Researcher: The target is a pentapeptide repeat protein from an uncultured Caudovirales phage, and the binder is a nanobody.

Target sequence: MIINGLEIRPRADLTGADLTGADLTGADLFGADLTGANLTRADLTGADLRGADLFGADLTRANLTRANLTRANLTRANLTGARASATTQWPTDLLAALGVVIR

Starting nanobody: QVQLVESGGGLVQAGGSLTLSCVASGRTSSIDAMGWFRQAPGKEREFVAAINLSDGSTNYADSVKGRFTISRDDAKNTVYLQMNSLKPEETAVYYCAAINILRGSLDFILSLYWGQGTQVTVSS

Predicted starting complex, target first:
Amino acid sequence: MIINGLEIRPRADLTGADLTGADLTGADLFGADLTGANLTRADLTGADLRGADLFGADLTRANLTRANLTRANLTRANLTGARASATTQWPTDLLAALGVVIR
Amino acid sequence: QVQLVESGGGLVQAGGSLTLSCVASGRTSSIDAMGWFRQAPGKEREFVAAINLSDGSTNYADSVKGRFTISRDDAKNTVYLQMNSLKPEETAVYYCAAINILRGSLDFILSLYWGQGTQVTVSS
Repeated sequence: MIINGLEIRPRADLTGADLTGADLTGADLFGADLTGANLTRADLTGADLRGADLFGADLTRANLTRANLTRANLTRANLTGARASATTQWPTDLLAALGVVIR
Repeated sequence: QVQLVESGGGLVQAGGSLTLSCVASGRTSSIDAMGWFRQAPGKEREFVAAINLSDGSTNYADSVKGRFTISRDDAKNTVYLQMNSLKPEETAVYYCAAINILRGSLDFILSLYWGQGTQVTVSS
């Protein structure tokens, strides 16, 4: 998969990438480096983000429905207004915090 | 929309105590929960504690139960982490986080806000 000349694949180096509004539906981003990437309004429906580094990434209004974020690093990521579903898989530490509001 | 500012970090000897504060500003009425995470150099981020701002319910990591207490002052939009009996391995950057959830029929809208972090150093 190639988006804006960027190769979307496991362990890709996408540091600081401009992926604004990108169609990443079902993308395989296992272990990818997305540090500081702009994913504003990106469609990540069903994407595999297991172990991805999303430190400081901008996920504003991204669609994370059915995405797998297990072991992803979401520290300092901007998740304002992100869409999710019951099938979105979160890192264990975020799930522990989310558990106080999702019952 | 929401800004979080941590304070209270610093240097403390093993067995000592610190209180961390997190002041929320902006659209604070939308915040459903607040909590604390920490990350030591070379380690994965870990959950520390969280509090539901509506009903006061809490969750703690097993490693801190009985030693750390999360509490709130709603009038000041502030959440506290009282840390007692600190251990050298608890040296880390501590991050405050805030959570807003808007539920739909098949999905929900999540907002997650982070502070910039405050350094806690526990010397032996």

Where is the site?

Modeller: At the target's C-terminal end, spanning a strand around G81 to A84 and a helical stretch from D93 to V101. Numbering is sequential along each chain, not an antibody scheme. Every structure and effect here comes from comparing predictions, not from measurement.

Researcher: The first mutant is A33->F + A50->I + I101->M. Binder A33 grazes target V100 and V101, A50 rests against A97 and V100, and I101 against I102.

Modeller: The calculation disfavors it. The larger side chains all find hydrophobic partners, but binder N52 loses its hold on target V100, perhaps through crowding.

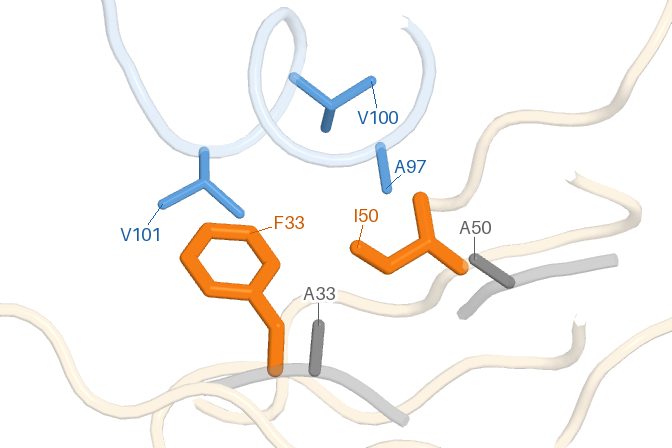
A50->I and A33->F beside target A97, V100 and V101, with old side chains gray, new ones orange and target residues blue. Only one of the repeated predictions is pictured each time, with dashes for its possible hydrogen bonds; the discussion ignores those that don't recur across predictions.

Researcher: What about D32->F + N52->G + L110->Y? D32 skims target V101, N52 hydrogen-bonds to V100's backbone, and L110 pairs with the backbone of G81 and A82 while touching W90.

Modeller: It is strongly disfavored, with no reliable placement of the binder. Tyrosine may fit poorly beside target W90, though the other changes could contribute.

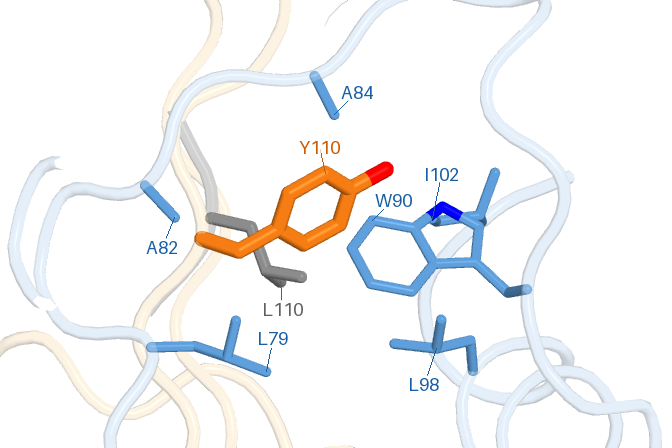
L110->Y near target A82, W90 and L98.

Researcher: Take D32->K + F108->D + I109->R. In CDR3, F108 pairs with target A84's backbone and covers A84, S85 and I102, while I109 lies against G81 and R83.

Modeller: This is disfavored. Binder D108 keeps only the backbone bond, K32 has no stable partner, and R109 sits by target R83. Lost packing and charge repulsion are plausible costs.

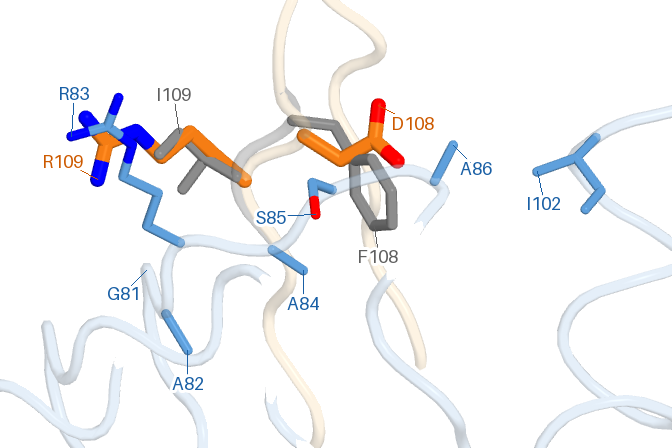
F108->D and I109->R near target R83, A84 and I102.

Researcher: And R103->L + L106->D? Binder R103 brushes target V101, I102 and R103, and binder L106 brushes S85.

Modeller: The calculation favors it, and it becomes the running best. Neither new residue makes a firm contact, though binder D32 now leans on target V101. Removing a positive charge near the target's own R103 may help.

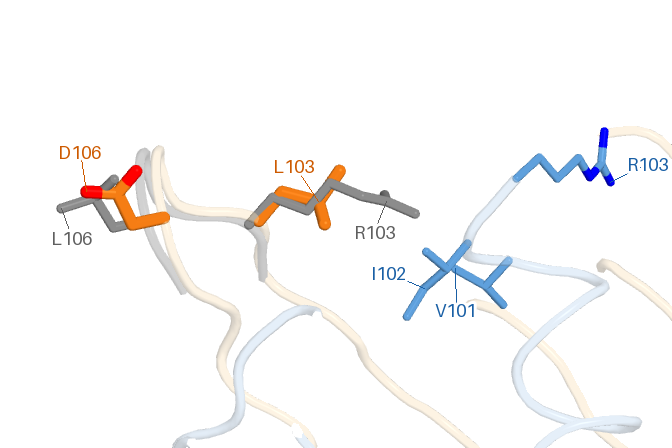
R103->L and L106->D with target V101, I102 and R103.

Researcher: From there, I109->L + L112->S? I109 lines the target strand, and L112 nestles against target L79 and L94.

Modeller: That is heavily disfavored, and the pose becomes uncertain. A small polar serine probably cannot cover those leucines, although the change at 109 may also matter.

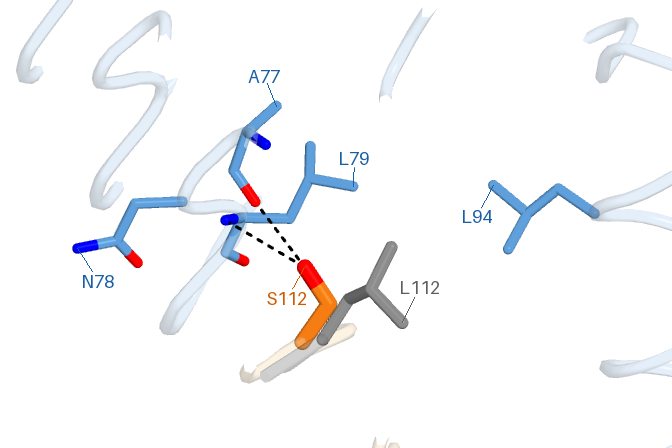
L112->S near target L79 and L94.

Researcher: How does D107->Y + S111->Y fare? D107 forms a salt bridge with target R83, and S111 hydrogen-bonds to G81's backbone.

Modeller: It comes out disfavored. The tyrosines lie against target R83, T80 and G81, but both polar bonds vanish, as do CDR2's bonds to target R103. The added packing apparently fails to compensate.

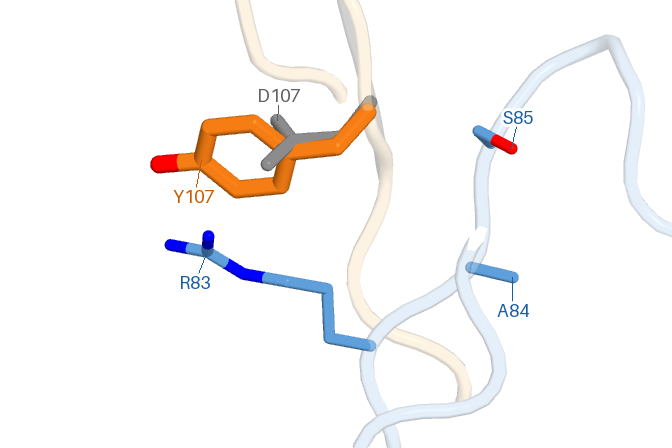
D107->Y beside target R83, A84 and S85.

Researcher: Consider L112->Q + Y113->R. L112 sits on the target's leucines, while Y113 only grazes T80.

Modeller: The calculation strongly disfavors this pair and finds no dependable pose. Again, a polar residue at 112 is the likely suspect.

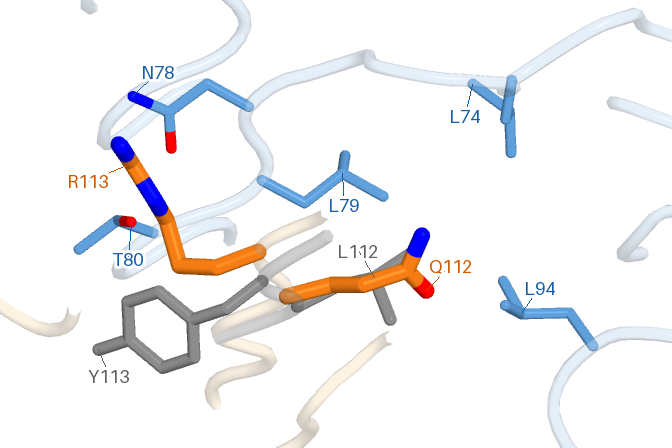
L112->Q and Y113->R near target L79, T80 and L94.

Researcher: What of I51->G + L110->F + L112->R? I51 hardly reaches target V100, while the two leucines meet W90, L79 and L94.

Modeller: It is sharply disfavored, with no trustworthy arrangement. Arginine would put charge on a hydrophobic patch, and glycine might loosen the nanobody's fold, but the effects cannot be separated.

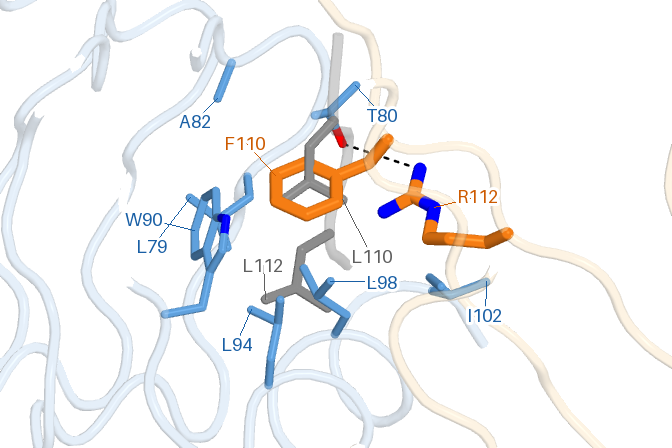
L110->F and L112->R near target L79, W90 and L94.

Researcher: Now S57->E + N59->S + F108->L. S57 hydrogen-bonds to target R103, N59 to A96's backbone, and F108 spans A84, S85 and I102.

Modeller: The calculation is essentially neutral, so the running best stays. Binder E57 gains a salt bridge with target R103, while S59 loses the bond and L108 touches only A84. These may cancel.

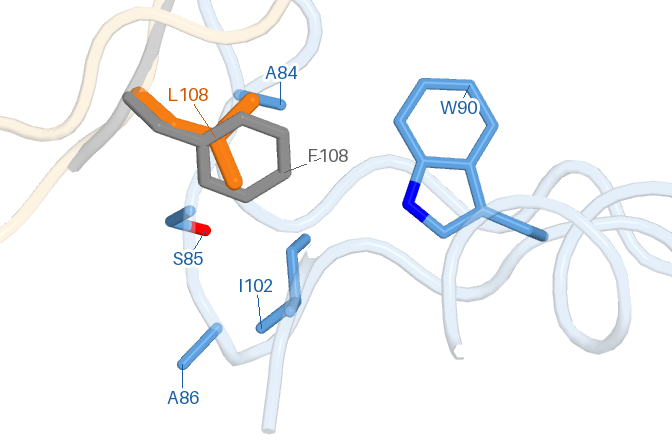
F108->L near target A84, S85 and I102.

Researcher: And I101->V + D106->S + L112->A? Binder I101 contacts target V101 and I102, D106 skims S85 and A86, and L112 bridges L79 and L94.

Modeller: This is strongly disfavored. The valine keeps its partners and S106 has none, while A112 no longer reaches target L94. That suggests position 112 needs bulk as well as hydrophobicity.

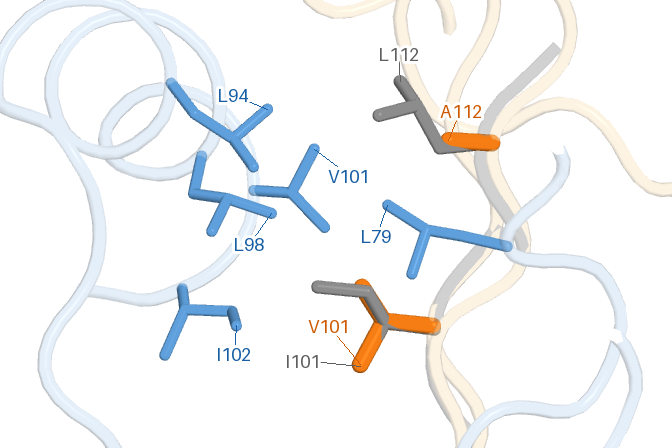
L112->A and I101->V with target L79, L94, V101 and I102.

Researcher: Take I99->L + F108->Y + Y113->T. I99 touches target A97 and L98, F108 lies over A84, S85 and I102, and Y113 brushes T80.

Modeller: It is neither favored nor disfavored, and is not kept. Binder Y108 retains its contacts and adds a hydrogen bond to target W90, while L99 trades A97 for V100. Any gain may be offset by the other changes.

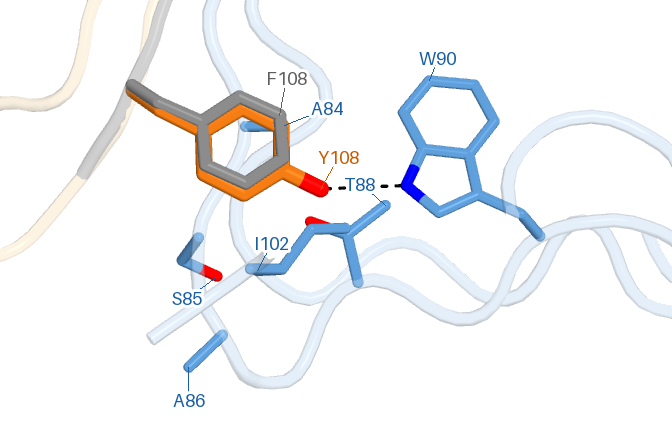
F108->Y near target A84, W90 and I102.

Researcher: What about D32->N + I101->V + L112->F? D32 leans on target V101, I101 on V101 and I102, and L112 on L79 and L94.

Modeller: Favored by the calculation, this becomes the running best. The first two positions keep their partners, and F112 additionally reaches target L98. Fuller coverage of the leucine patch is a plausible reason, though no change is isolated.

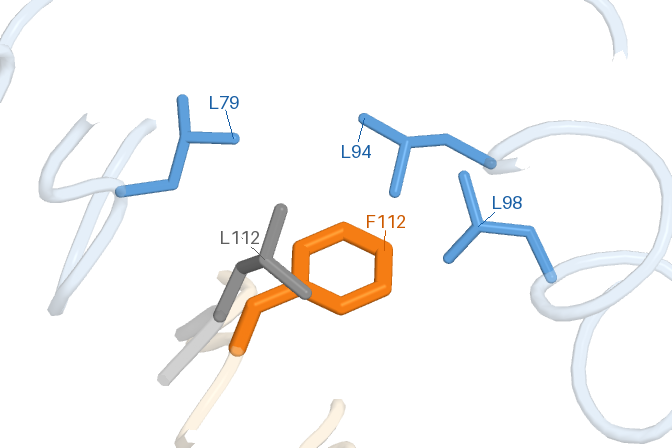
L112->F with target L79, L94 and L98.

Researcher: On that background, A33->S + I51->V + I109->M? A33 and I51 lightly touch target V100, and I109 rests on G81 and R83.

Modeller: The calculation heavily disfavors it. Binder M109 loses target R83, and N52 stops nestling against V100, but such modest shifts don't fully explain the drop.

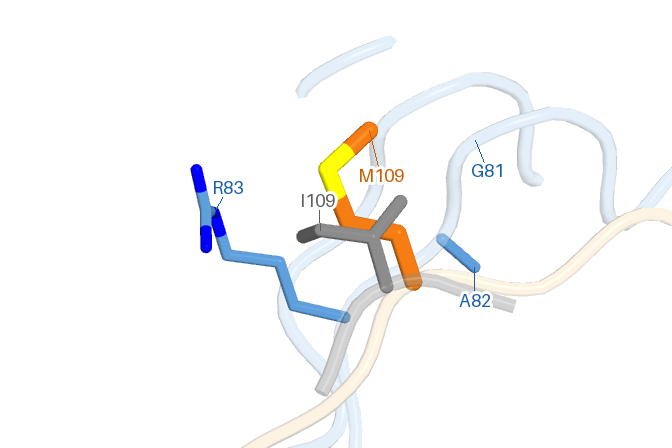
I109->M beside target G81, A82 and R83.

Researcher: Consider F108->N + L110->F + S111->A. All three hydrogen-bond to the target strand, with L110 also against W90 and S111 against T80.

Modeller: It is strongly disfavored, and the binder cannot be placed reliably. A polar residue at 108 and a bulkier one at 110 could both upset the strand pairing.

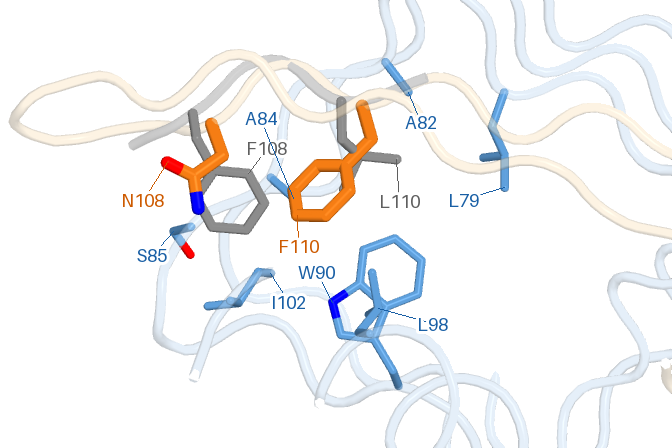
L110->F and F108->N near target A84, W90 and I102.

Researcher: And D106->G + F108->I + S111->K? D106 grazes target S85, F108 pairs with A84, and S111 meets T80 and G81.

Modeller: This too is sharply disfavored, leaving the pose in doubt. Leucine was tolerated at 108, so isoleucine's branching, a looser loop or the long lysine might be responsible.

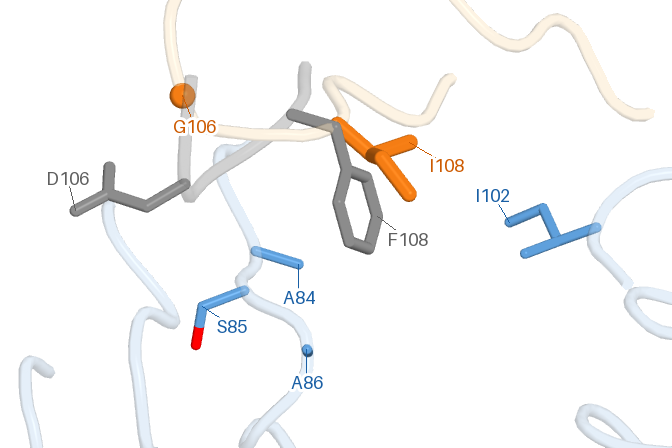
F108->I and D106->G near target A84, S85 and I102.

Researcher: How about N32->R + A33->G + L110->G? N32 contacts target V101, A33 skims V100 and V101, and L110 sits against W90.

Modeller: The calculation strongly disfavors it and settles on no credible complex. Glycine removes the side chain facing target W90 and may make the paired backbone too flexible.

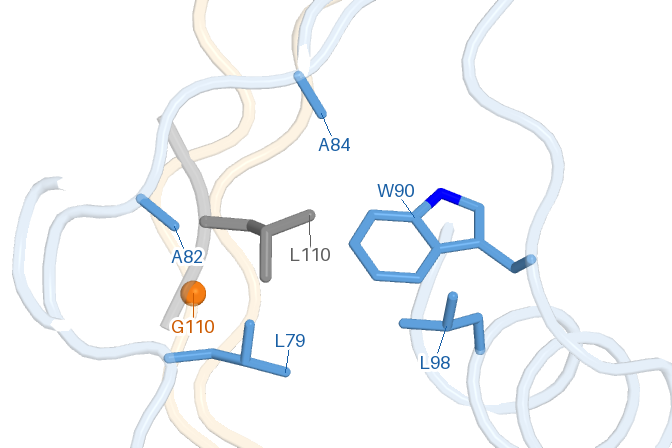
L110->G near target A82, W90 and L98.

Researcher: Take N52->V + F108->H + L110->I. N52 bonds to target V100, while F108 and L110 pair with the strand.

Modeller: It is heavily disfavored, again without a dependable pose. Position 110 may need leucine's particular shape, though each replacement there comes with other changes.

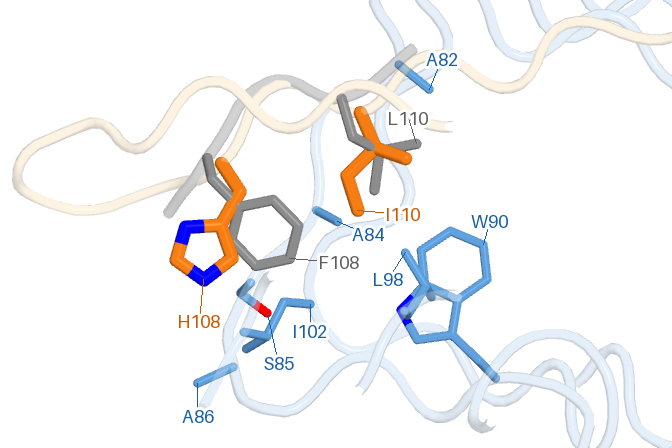
L110->I and F108->H near target A84, W90 and I102.

Researcher: What of N52->L + F108->Y + S111->A? N52 and S111 hydrogen-bond to the backbones of target V100 and G81 respectively, and F108 covers A84, S85 and I102.

Modeller: The calculation favors it, making it the running best. The bonds from 52 and 111 go, but L52 lies against target V100 and V101, A111 still touches T80, and Y108 bonds to W90. Since tyrosine also appeared in a neutral mutant, the gain may depend on the combination.

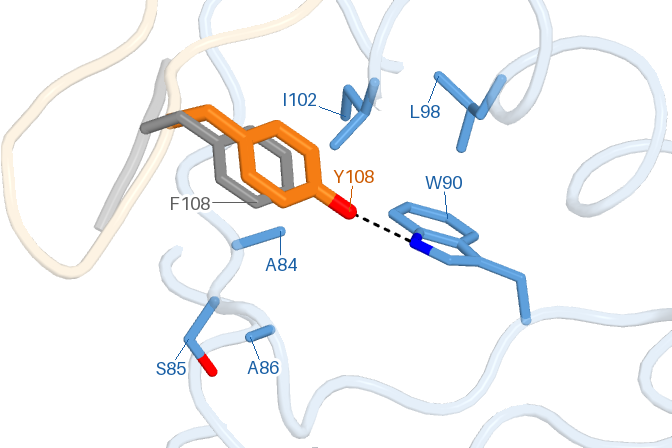
F108->Y with target A84, W90 and I102.

Researcher: And S57->Y + I109->E? S57 hydrogen-bonds to target R103, and I109 rests against G81 and R83.

Modeller: That is disfavored. Binder Y57 swaps its bond for packing against target V100 and R103, while E109 forms no salt bridge and scarcely reaches R83. Isoleucine's snug fit probably matters more than opposite charge.

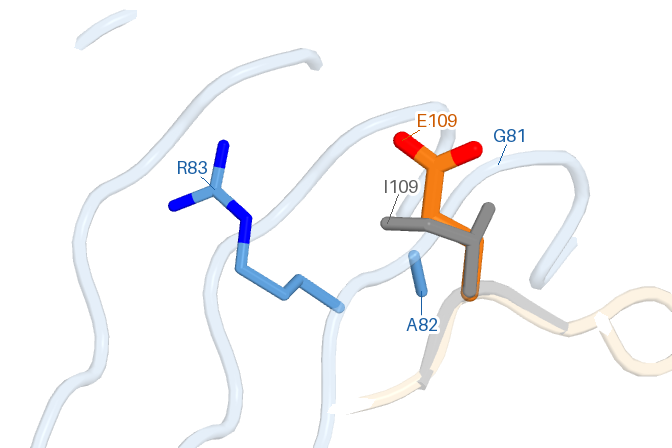
I109->E beside target G81, A82 and R83.

Researcher: Which design is best overall?

Modeller: The one carrying D32->N + N52->L + I101->V + R103->L + L106->D + F108->Y + S111->A + L112->F. The calculation strongly favors it over the start and is confident in its interface.

Final sequence: QVQLVESGGGLVQAGGSLTLSCVASGRTSSINAMGWFRQAPGKEREFVAAILLSDGSTNYADSVKGRFTISRDDAKNTVYLQMNSLKPEETAVYYCAAINVLLGSDDYILAFYWGQGTQVTVSS

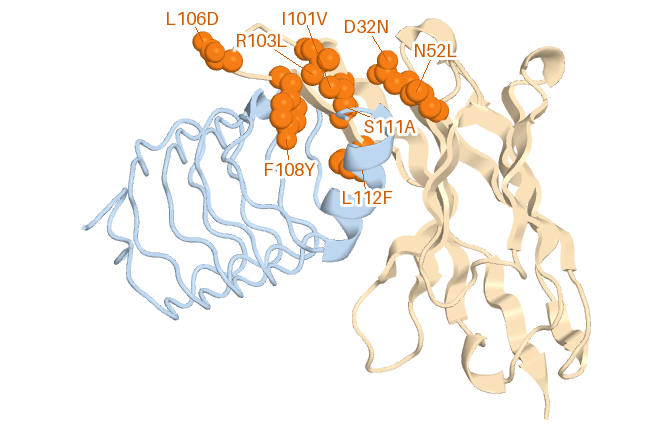
The final complex, with the target pale blue, the binder pale orange and side chains that differ from the start as orange spheres.

Researcher: So what does this target want from a binder?

Modeller: The predictions favor a CDR3 that pairs with the target strand through binder positions 108 and 110. They prefer tyrosine or phenylalanine at 108, isoleucine at 109, leucine at 110 against target W90, a small residue at 111, and a large hydrophobic one at 112 against target L94 and L98.

On the target's helical stretch, they favor hydrophobic cover from binder F37, F47, L52 and I99. Around the edge, binder D107, D55 and R45 supply opposite charges for target R83, R103 and D93.

They argue against small, polar or charged residues at 112, replacing I109 or L110, and giving up the salt bridge to target R83. Because the changes come in groups, each of these preferences remains an inference.